# Fitting a nanobody to the helices of methylglyoxal synthase

The target is methylglyoxal synthase: MKIALIAHDKKKDDMVSFAYAYKPIFEQHELFATGTTGLRVMEATGLAVTRYQSGPLGGDQEIGAMIAKNALDMVIFFRDPLTAQPHEPDVNALLRLCDVYAIPLATNMASAEMLMHALNRGDLDYRKFRK

The starting binder is a nanobody of 121 residues: EVQLVESGGGLVQPGGSLRLSCAASGSLSGILLMAWYRQAPGKGRELVAGIYMFGLTEYADSVKGRFTISRDNAKNTLYLQMNSLRPEDTAVYYCAFPKYYPERGKVVDYWGQGTLVTVSS

The predicted pose of the binder on its target:
Amino acid sequence: MKIALIAHDKKKDDMVSFAYAYKPIFEQHELFATGTTGLRVMEATGLAVTRYQSGPLGGDQEIGAMIAKNALDMVIFFRDPLTAQPHEPDVNALLRLCDVYAIPLATNMASAEMLMHALNRGDLDYRKFRK
Amino acid sequence: EVQLVESGGGLVQPGGSLRLSCAASGSLSGILLMAWYRQAPGKGRELVAGIYMFGLTEYADSVKGRFTISRDNAKNTLYLQMNSLRPEDTAVYYCAFPKYYPERGKVVDYWGQGTLVTVSS
């Protein structure tokens, strides 16, 4: 399965911690991330991650293009709901793409935890037959 | 820093039960996974059970249905209820908590000293 990892600045620590906790599951899948998030995950966990540019440099648009091509099976996007974001329209466009293409999306740790256990049970395997 | 102290090990007959405890001191902030591992003589450590931040659990196939992991956040204590014990469950049992240190850019794995469980007639 192909999984995108995206985090706002204040949520990057949470993303790294999450990636480490679920490393045995993540190791079985292809991981994609924006540059800074991807780098921190790789350095702390040793997971293999395909990194795009940072969000402000076009990384969100690169992930969005993968969603529009049905090239992602899951998106984990830890959002900072309490801080105004300079690129809020780009964030909303990414979330809308997940809705349009029915890509499983988690925007917080609790939802991400549920999706990780669903992934490990094979609940996302239906996507192999819809591509 | 986090310090972990396991307790509750001992000698028990096959079919018996034990409850292990792991008392944690220090900050548990940011810890997403708490786990029990075991190591039999001459073997590597293996995962026995894990509990995640929001309460989802995982178990080794060899212990499913017999062991139950739980935690008490108010007491900073992790538990392992072991039922229907078998001789092959004989091992030193360790609790473990990985903690991410953003300022160091790395995860530190904290381990207790272990508690011995012996299952024999």

Residues are numbered sequentially along each chain, with no antibody numbering scheme. The site is a helical surface of the target. The nanobody's CDR1 loop sits near target Ser17 and Ala21, CDR2 covers the stretch from target Met109 to His117, and CDR3 reaches target Asp13, Tyr20, Arg40 and Ala44.

All structures and binding effects here are computed, not measured. Each design adds mutations to the current lead and is compared with it.

## CDR1 beside target Ser17

The first design carries Leu32Tyr, and predicted binding is improved. The original leucine rests against target Ser17, Phe18 and Met109. Tyrosine gives up Phe18 but keeps the others, and it reaches target Asp14, making a hydrogen bond there. A hydroxyl suits a carboxylate partner, which may explain the gain. In CDR2, the backbone of binder Leu56 also picks up a hydrogen bond to target Glu113. This design becomes the current lead.

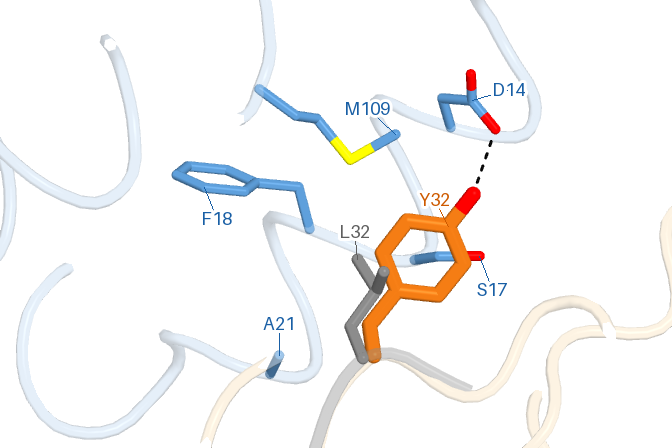
Leu32Tyr beside target Asp14, Ser17, Phe18, Ala21 and Met109, with the old side chain in gray, the new one in orange and target residues in blue. In every panel, a dashed line is a polar contact in that particular model; only those that persist from model to model count as bonds in the text.

Combining Tyr32Lys with Gly105Glu is predicted to diminish binding sharply. The model cannot place this nanobody reliably, so there are no new contacts to read. Lysine could in principle pair with target Asp14, but it lacks the ring that lay against target Met109. Binder Gly105 only grazes target Glu43 and Ala44, and a glutamate there might be repelled by Glu43. Either mutation could be responsible, and neither is kept.

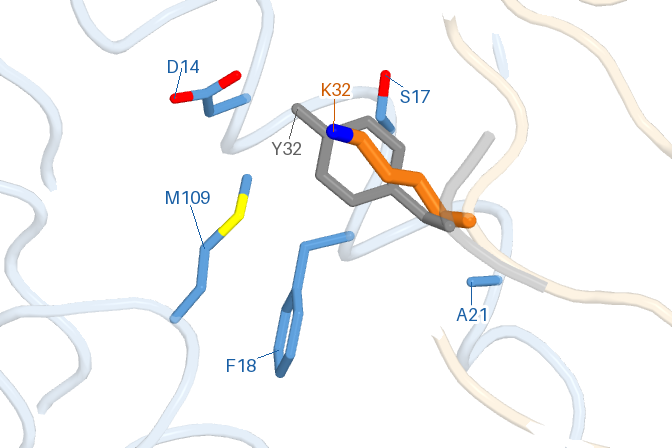
Tyr32Lys with target Asp14, Ser17, Phe18, Ala21 and Met109.

## CDR2 and CDR3 around target Tyr20 and Ala21

With Tyr52Ile and Val107Met, predicted binding is greatly reduced, and no dependable complex emerges. In the lead, binder Tyr52 spans target Ala21, Tyr22 and His117, while binder Val107 leans on target Tyr20. Isoleucine is probably too short to bridge that span, though the longer, more flexible methionine may also contribute. The lead stays as it is.

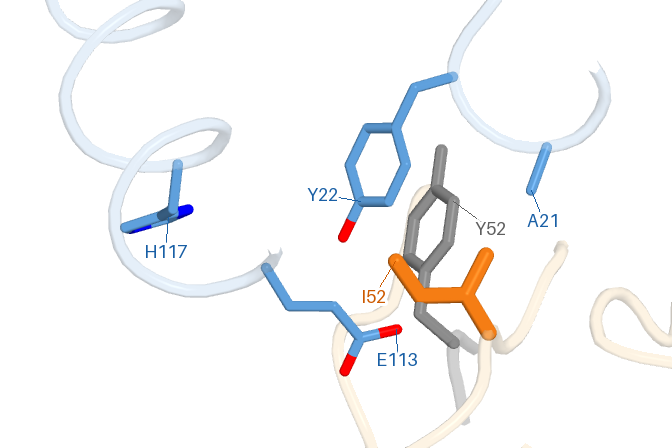
Tyr52Ile with target Ala21, Tyr22, Glu113 and His117.

The next design pairs Thr57Ser with Pro98Gly, and predicted binding falls steeply. Its placement on the target is uncertain. Binder Thr57 only brushes target His117, whereas binder Pro98 sits against target Tyr20. Glycine removes that nonpolar surface and loosens the backbone, making it the likelier cause, but the mutations are not tested apart. Both are dropped.

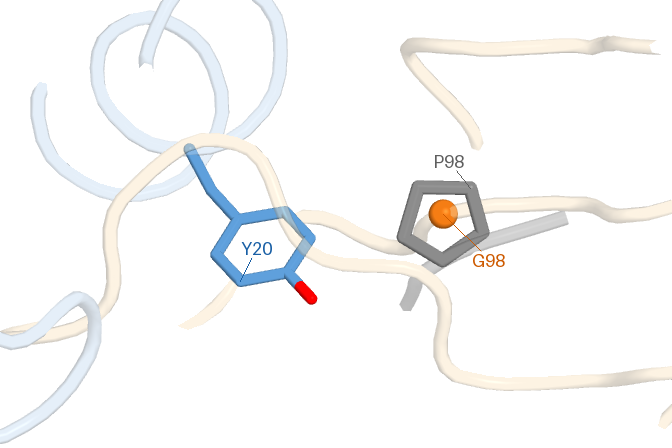
Pro98Gly beside target Tyr20, with the variant laid onto the earlier design's pose.

Glu58Asp together with Val107Ile is predicted to boost binding. Binder Glu58 has no consistent partner, and the aspartate comes just within reach of target His117 and Asn120. Isoleucine keeps valine's contact with target Tyr20 and adds target Ala44. Its extra carbon plausibly fills a small nonpolar gap, although the credit belongs to the pair. Both mutations enter the current lead.

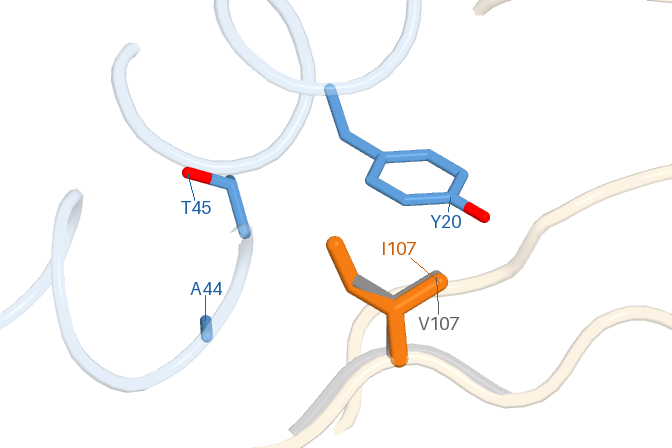
Val107Ile with target Tyr20, Ala44 and Thr45.

When Leu33Tyr is combined with Tyr100Val, predicted binding is much reduced, and the model settles on no trustworthy arrangement. Binder Leu33 meets target Ala21, where a tyrosine may be too bulky. Binder Tyr100 lies along target Asp13, Val16 and Ala44 and hydrogen-bonds to target Arg40. Valine has neither the length nor the hydroxyl to do the same. The lead keeps Leu33 and Tyr100.

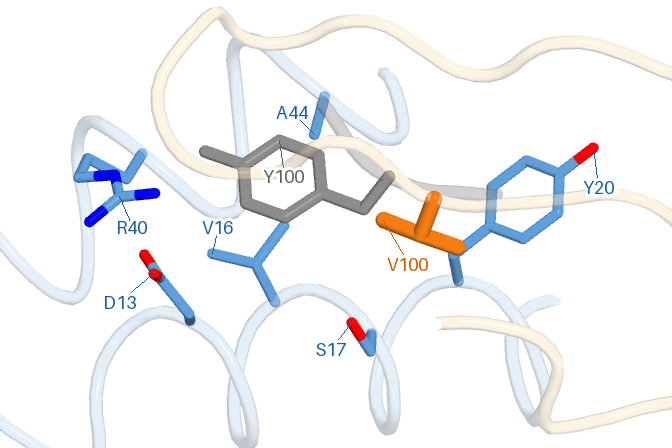
Tyr100Val with target Asp13, Val16, Ser17, Tyr20, Arg40 and Ala44.

## CDR2 along target Glu113 and His117

Leu56Tyr leaves predicted binding essentially unchanged. Like leucine, the tyrosine covers target Glu113, Met114 and His117, but the backbone hydrogen bond to Glu113 disappears. Packing is also lost between binder Tyr52 and target Glu113, binder Met53 and target Met109, and binder Asp109 and target Tyr20. The larger ring may make up for these losses, but it offers no net gain, so Leu56 stays.

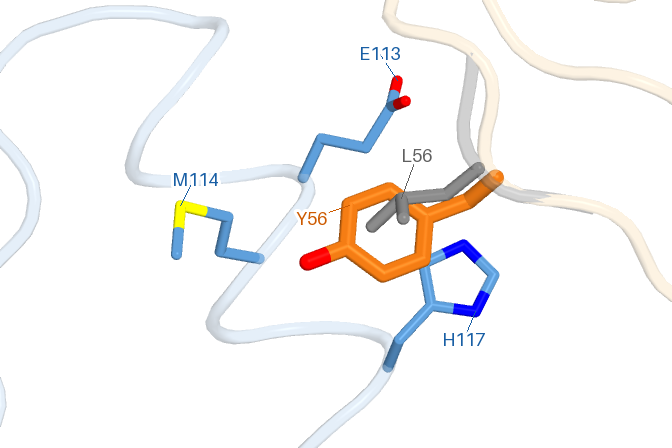
Leu56Tyr with target Glu113, Met114 and His117.

A design with Tyr32Ala and Tyr52Asn shows a large drop in predicted binding. It yields no reliable model of the complex. Alanine is too short to reproduce Tyr32's hydrogen bond to target Asp14. Asparagine is small and polar where Tyr52 spreads across target Ala21, Tyr22, Glu113 and His117. Removing both rings probably strips away too much surface, and the design is set aside.

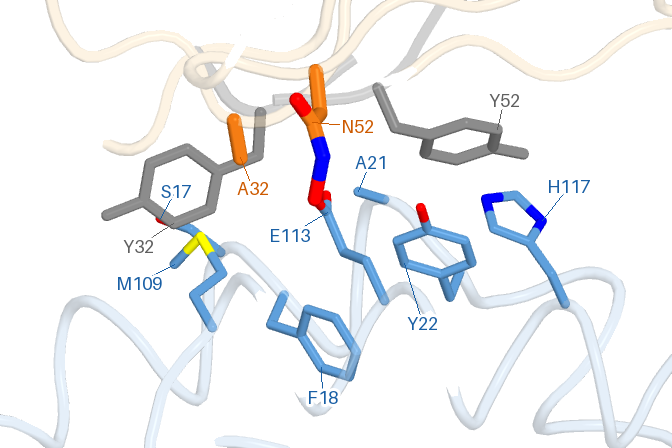
Tyr32Ala and Tyr52Asn with target Ser17, Phe18, Ala21, Tyr22, Met109, Glu113 and His117.

Tyr52His, made alone, is predicted to diminish binding severely. Again the nanobody has no well-defined position, and here a single mutation accounts for it. Histidine is aromatic, but smaller and more polar than tyrosine. A likely reading is that the space between target Ala21 and His117 needs a larger ring, which also fits the isoleucine and asparagine designs. Tyr52 is retained.

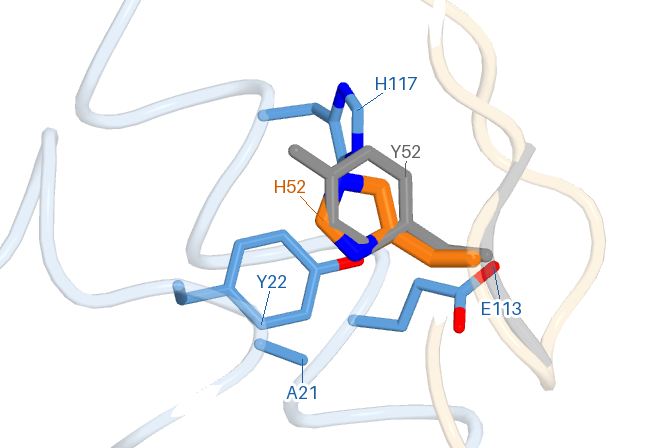
Tyr52His with target Ala21, Tyr22, Glu113 and His117, the variant laid onto the earlier design's pose.

## CDR3 near target Asp13 and Arg40

After Tyr100Gly and Pro102Thr, predicted binding is far below the lead's, with no credible placement. Glycine removes the side chain that links to target Arg40 and covers target Asp13, Val16 and Ala44. Threonine replaces a proline that touches Asp13 and may stiffen the loop. Lost contact and added flexibility could both matter, and neither mutation goes forward.

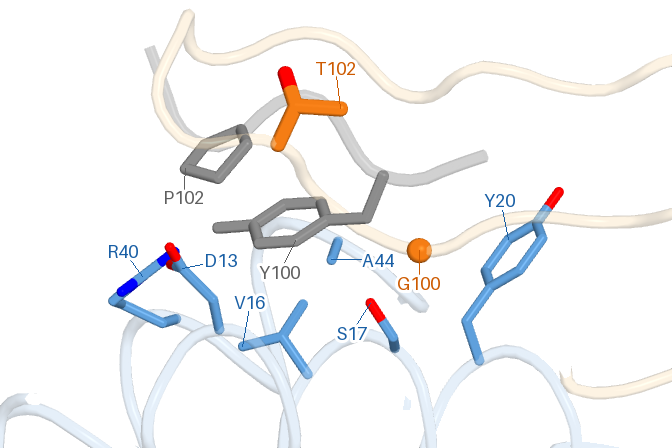
Tyr100Gly and Pro102Thr with target Asp13, Val16, Ser17, Tyr20, Arg40 and Ala44.

## CDR2 over target Met109 and Ala110

Phe54Arg with Leu56Ser is predicted to diminish binding heavily, leaving the binding mode unresolved. In the lead, binder Phe54 lies on target Met109, Ala110 and Glu113, and binder Leu56 continues along Glu113, Met114 and His117. Arginine might seem a good partner for Glu113, but the lead already hydrogen-bonds to that residue through its backbone. Much of the surrounding surface is nonpolar and probably suits the original pair better. Both stay.

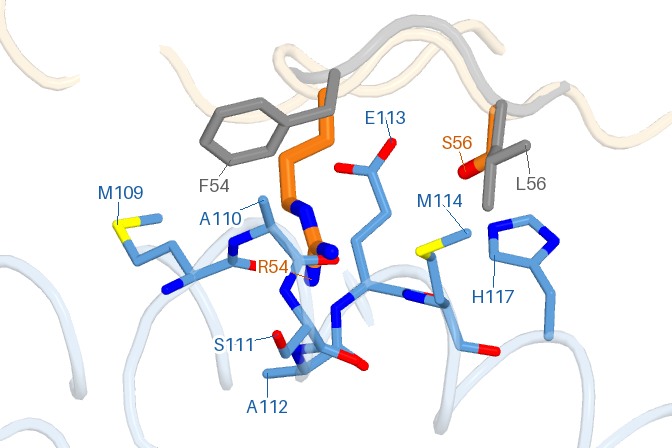
Phe54Arg and Leu56Ser with target Met109 through Met114 and His117, the variant laid onto the earlier design's pose.

## The helix from target Ser17 to Ala21

With Tyr32Ile and Asp109Glu, predicted binding is improved. Isoleucine gives up the hydrogen bond to target Asp14, keeps target Ser17 and Met109, and adds target Ala21. Binder Glu109 both hydrogen-bonds to and rests against target Tyr20, as the aspartate did, and binder Tyr100 now also touches target Ser17.

The bond to Asp14 is therefore dispensable in this setting. A snugger nonpolar fit at position 32 may help, but so may the longer reach of glutamate. This design becomes the current lead.

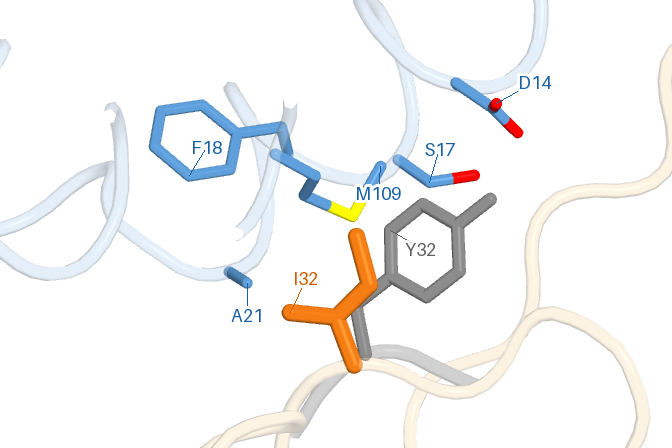
Tyr32Ile with target Asp14, Ser17, Phe18, Ala21 and Met109.

Ile32Leu plus Leu33Pro greatly reduces predicted binding. Leucine makes no lasting contact where isoleucine met target Ser17, Ala21 and Met109, though the proline still touches Ala21. In CDR2, binder Met53 gains target Phe18, but binder Gly55 and Leu56 lose their backbone hydrogen bonds to target Glu113, and Leu56 loses target Met114. Since Leu32 does reach the target in the starting design, the suspicion falls on proline reshaping the loop. The lead is unchanged.

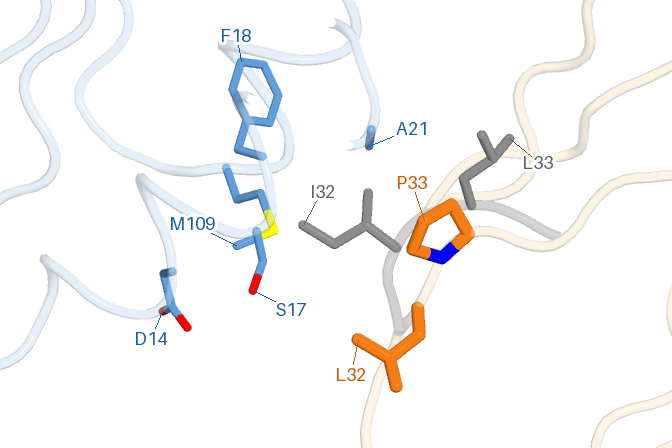
Ile32Leu and Leu33Pro with target Asp14, Ser17, Phe18, Ala21 and Met109.

## The CDR2 turn at target Glu113

For Phe54His with Leu56Arg, predicted binding is sharply reduced. The nanobody shifts on the target. Histidine keeps only target Met109, while arginine touches and hydrogen-bonds to target His117. Neither holds its predecessor's backbone bond to target Glu113. Binder Ile32 also loses Met109, and binder Tyr52 loses Glu113 and His117. The new polar contact seems a poor trade for the close fit of the turn, and the pair is not kept.

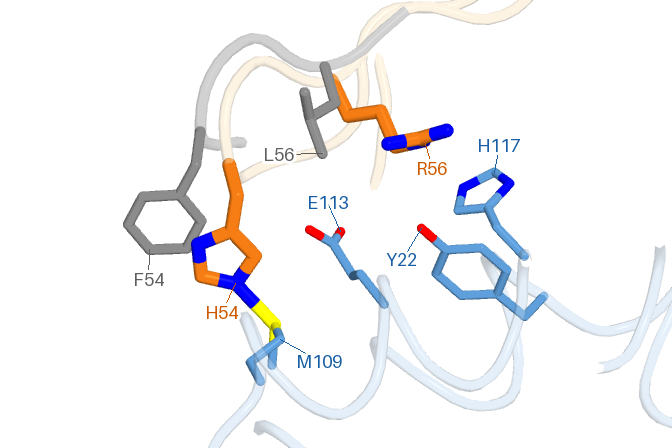
Phe54His and Leu56Arg with target Tyr22, Met109, Glu113 and His117, the old binder laid onto the new pose.

On its own, Phe54Val is predicted to diminish binding, though less drastically. Valine touches target Ala110, Glu113 and Met114 but misses target Met109. The backbone hydrogen bonds from binder positions 54, 55 and 56 to Glu113 vanish, as does binder Tyr52's contact with it. Being nonpolar is apparently not enough: the phenyl ring seems to seat the turn so that its backbone can meet Glu113. Phe54 remains.

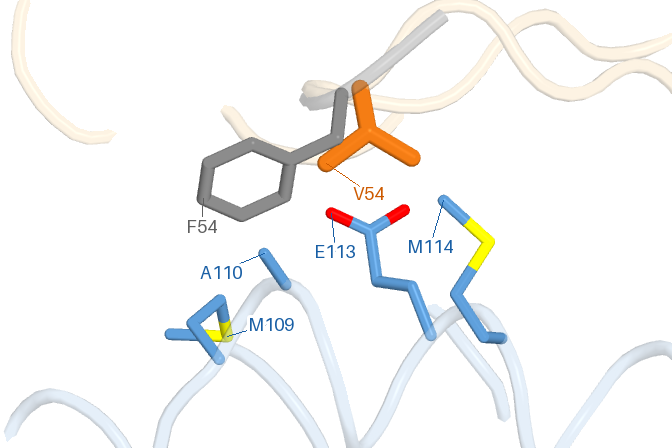
Phe54Val with target Met109, Ala110, Glu113 and Met114.

## CDR1 and CDR3 on either side of target Ser17

Ile32Phe and Gly105Ser together bring a large fall in predicted binding, and the model finds no convincing fit. Phenylalanine may sit poorly where isoleucine meets target Ser17, Ala21 and Met109, but tyrosine worked here earlier, so bulk alone is a weak explanation. Binder Gly105 only skims target Ala44, yet it may allow a loop shape that serine disfavors. The contacts do not settle the question, and both mutations are dropped.

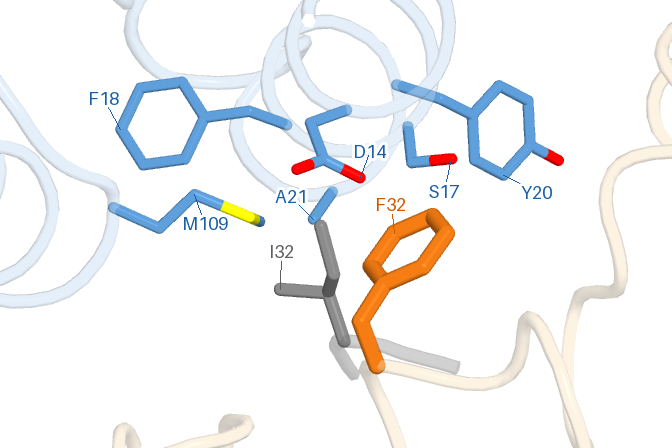
Ile32Phe with target Asp14, Ser17, Phe18, Tyr20, Ala21 and Met109.

With Phe54Arg and Tyr100Trp, predicted binding is greatly reduced, and the complex cannot be modelled with confidence. Arginine takes away the phenyl ring over target Met109 and Ala110. Tryptophan is wider than the tyrosine lying along target Asp13, Val16, Ser17 and Ala44, and it has no hydroxyl for target Arg40. Because Phe54Arg also appears in an earlier design that fares poorly, tryptophan's share is unclear. Neither is adopted.

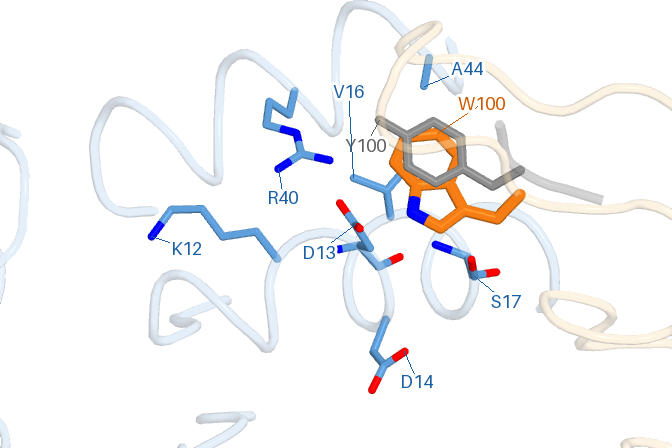
Tyr100Trp with target Lys12, Asp13, Asp14, Val16, Ser17, Arg40 and Ala44, the variant laid onto the earlier design's pose.

## What the target wants

The best design overall is the lead established by Tyr32Ile and Asp109Glu. Relative to the start it carries Leu32Ile, Glu58Asp, Val107Ile and Asp109Glu. Its predicted binding is greatly improved, and its interface is modelled with confidence.

Its sequence is: EVQLVESGGGLVQPGGSLRLSCAASGSLSGIILMAWYRQAPGKGRELVAGIYMFGLTDYADSVKGRFTISRDNAKNTLYLQMNSLRPEDTAVYYCAFPKYYPERGKIVEYWGQGTLVTVSS

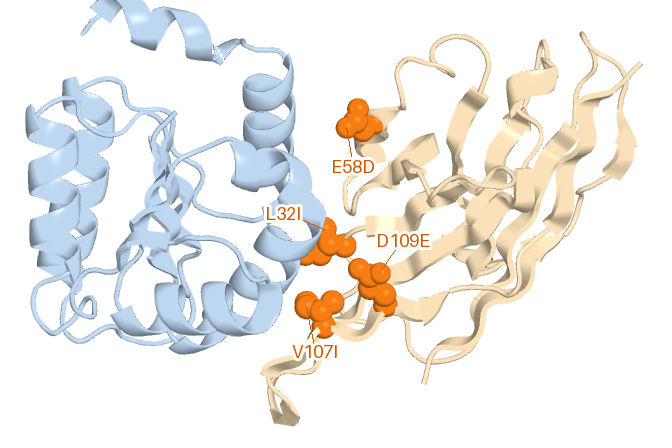
The whole final complex, with the target in pale blue, the binder in pale orange and side chains that differ from the start as orange spheres.

The predictions favor large aromatic side chains in CDR2, where single mutations give the clearest evidence. Binder Tyr52 bridges target Ala21, Tyr22, Glu113 and His117, and binder Phe54 covers target Met109 and Ala110. The backbone from binder Met53 to Leu56 hydrogen-bonds to target Glu113. Position 56 accepts leucine or tyrosine against target Met114 and His117.

In CDR1, the favored design places Ile32 against target Ser17, Ala21 and Met109, with Leu33 beside it. In CDR3, it surrounds target Tyr20 with nonpolar Pro98 and Ile107 and a hydrogen bond from Glu109, while Tyr100 supplies a ring and a hydrogen bond to target Arg40. Most of these preferences rest on paired mutations and are less certain.

The predictions argue against shrinking binder Tyr52 or Phe54, and against putting charged or small polar side chains at positions 54 and 56. They also advise caution with proline at 33 and with replacing Pro98, Tyr100, Pro102 or Gly105. What they favor is modest adjustment around an intact set of aromatic contacts.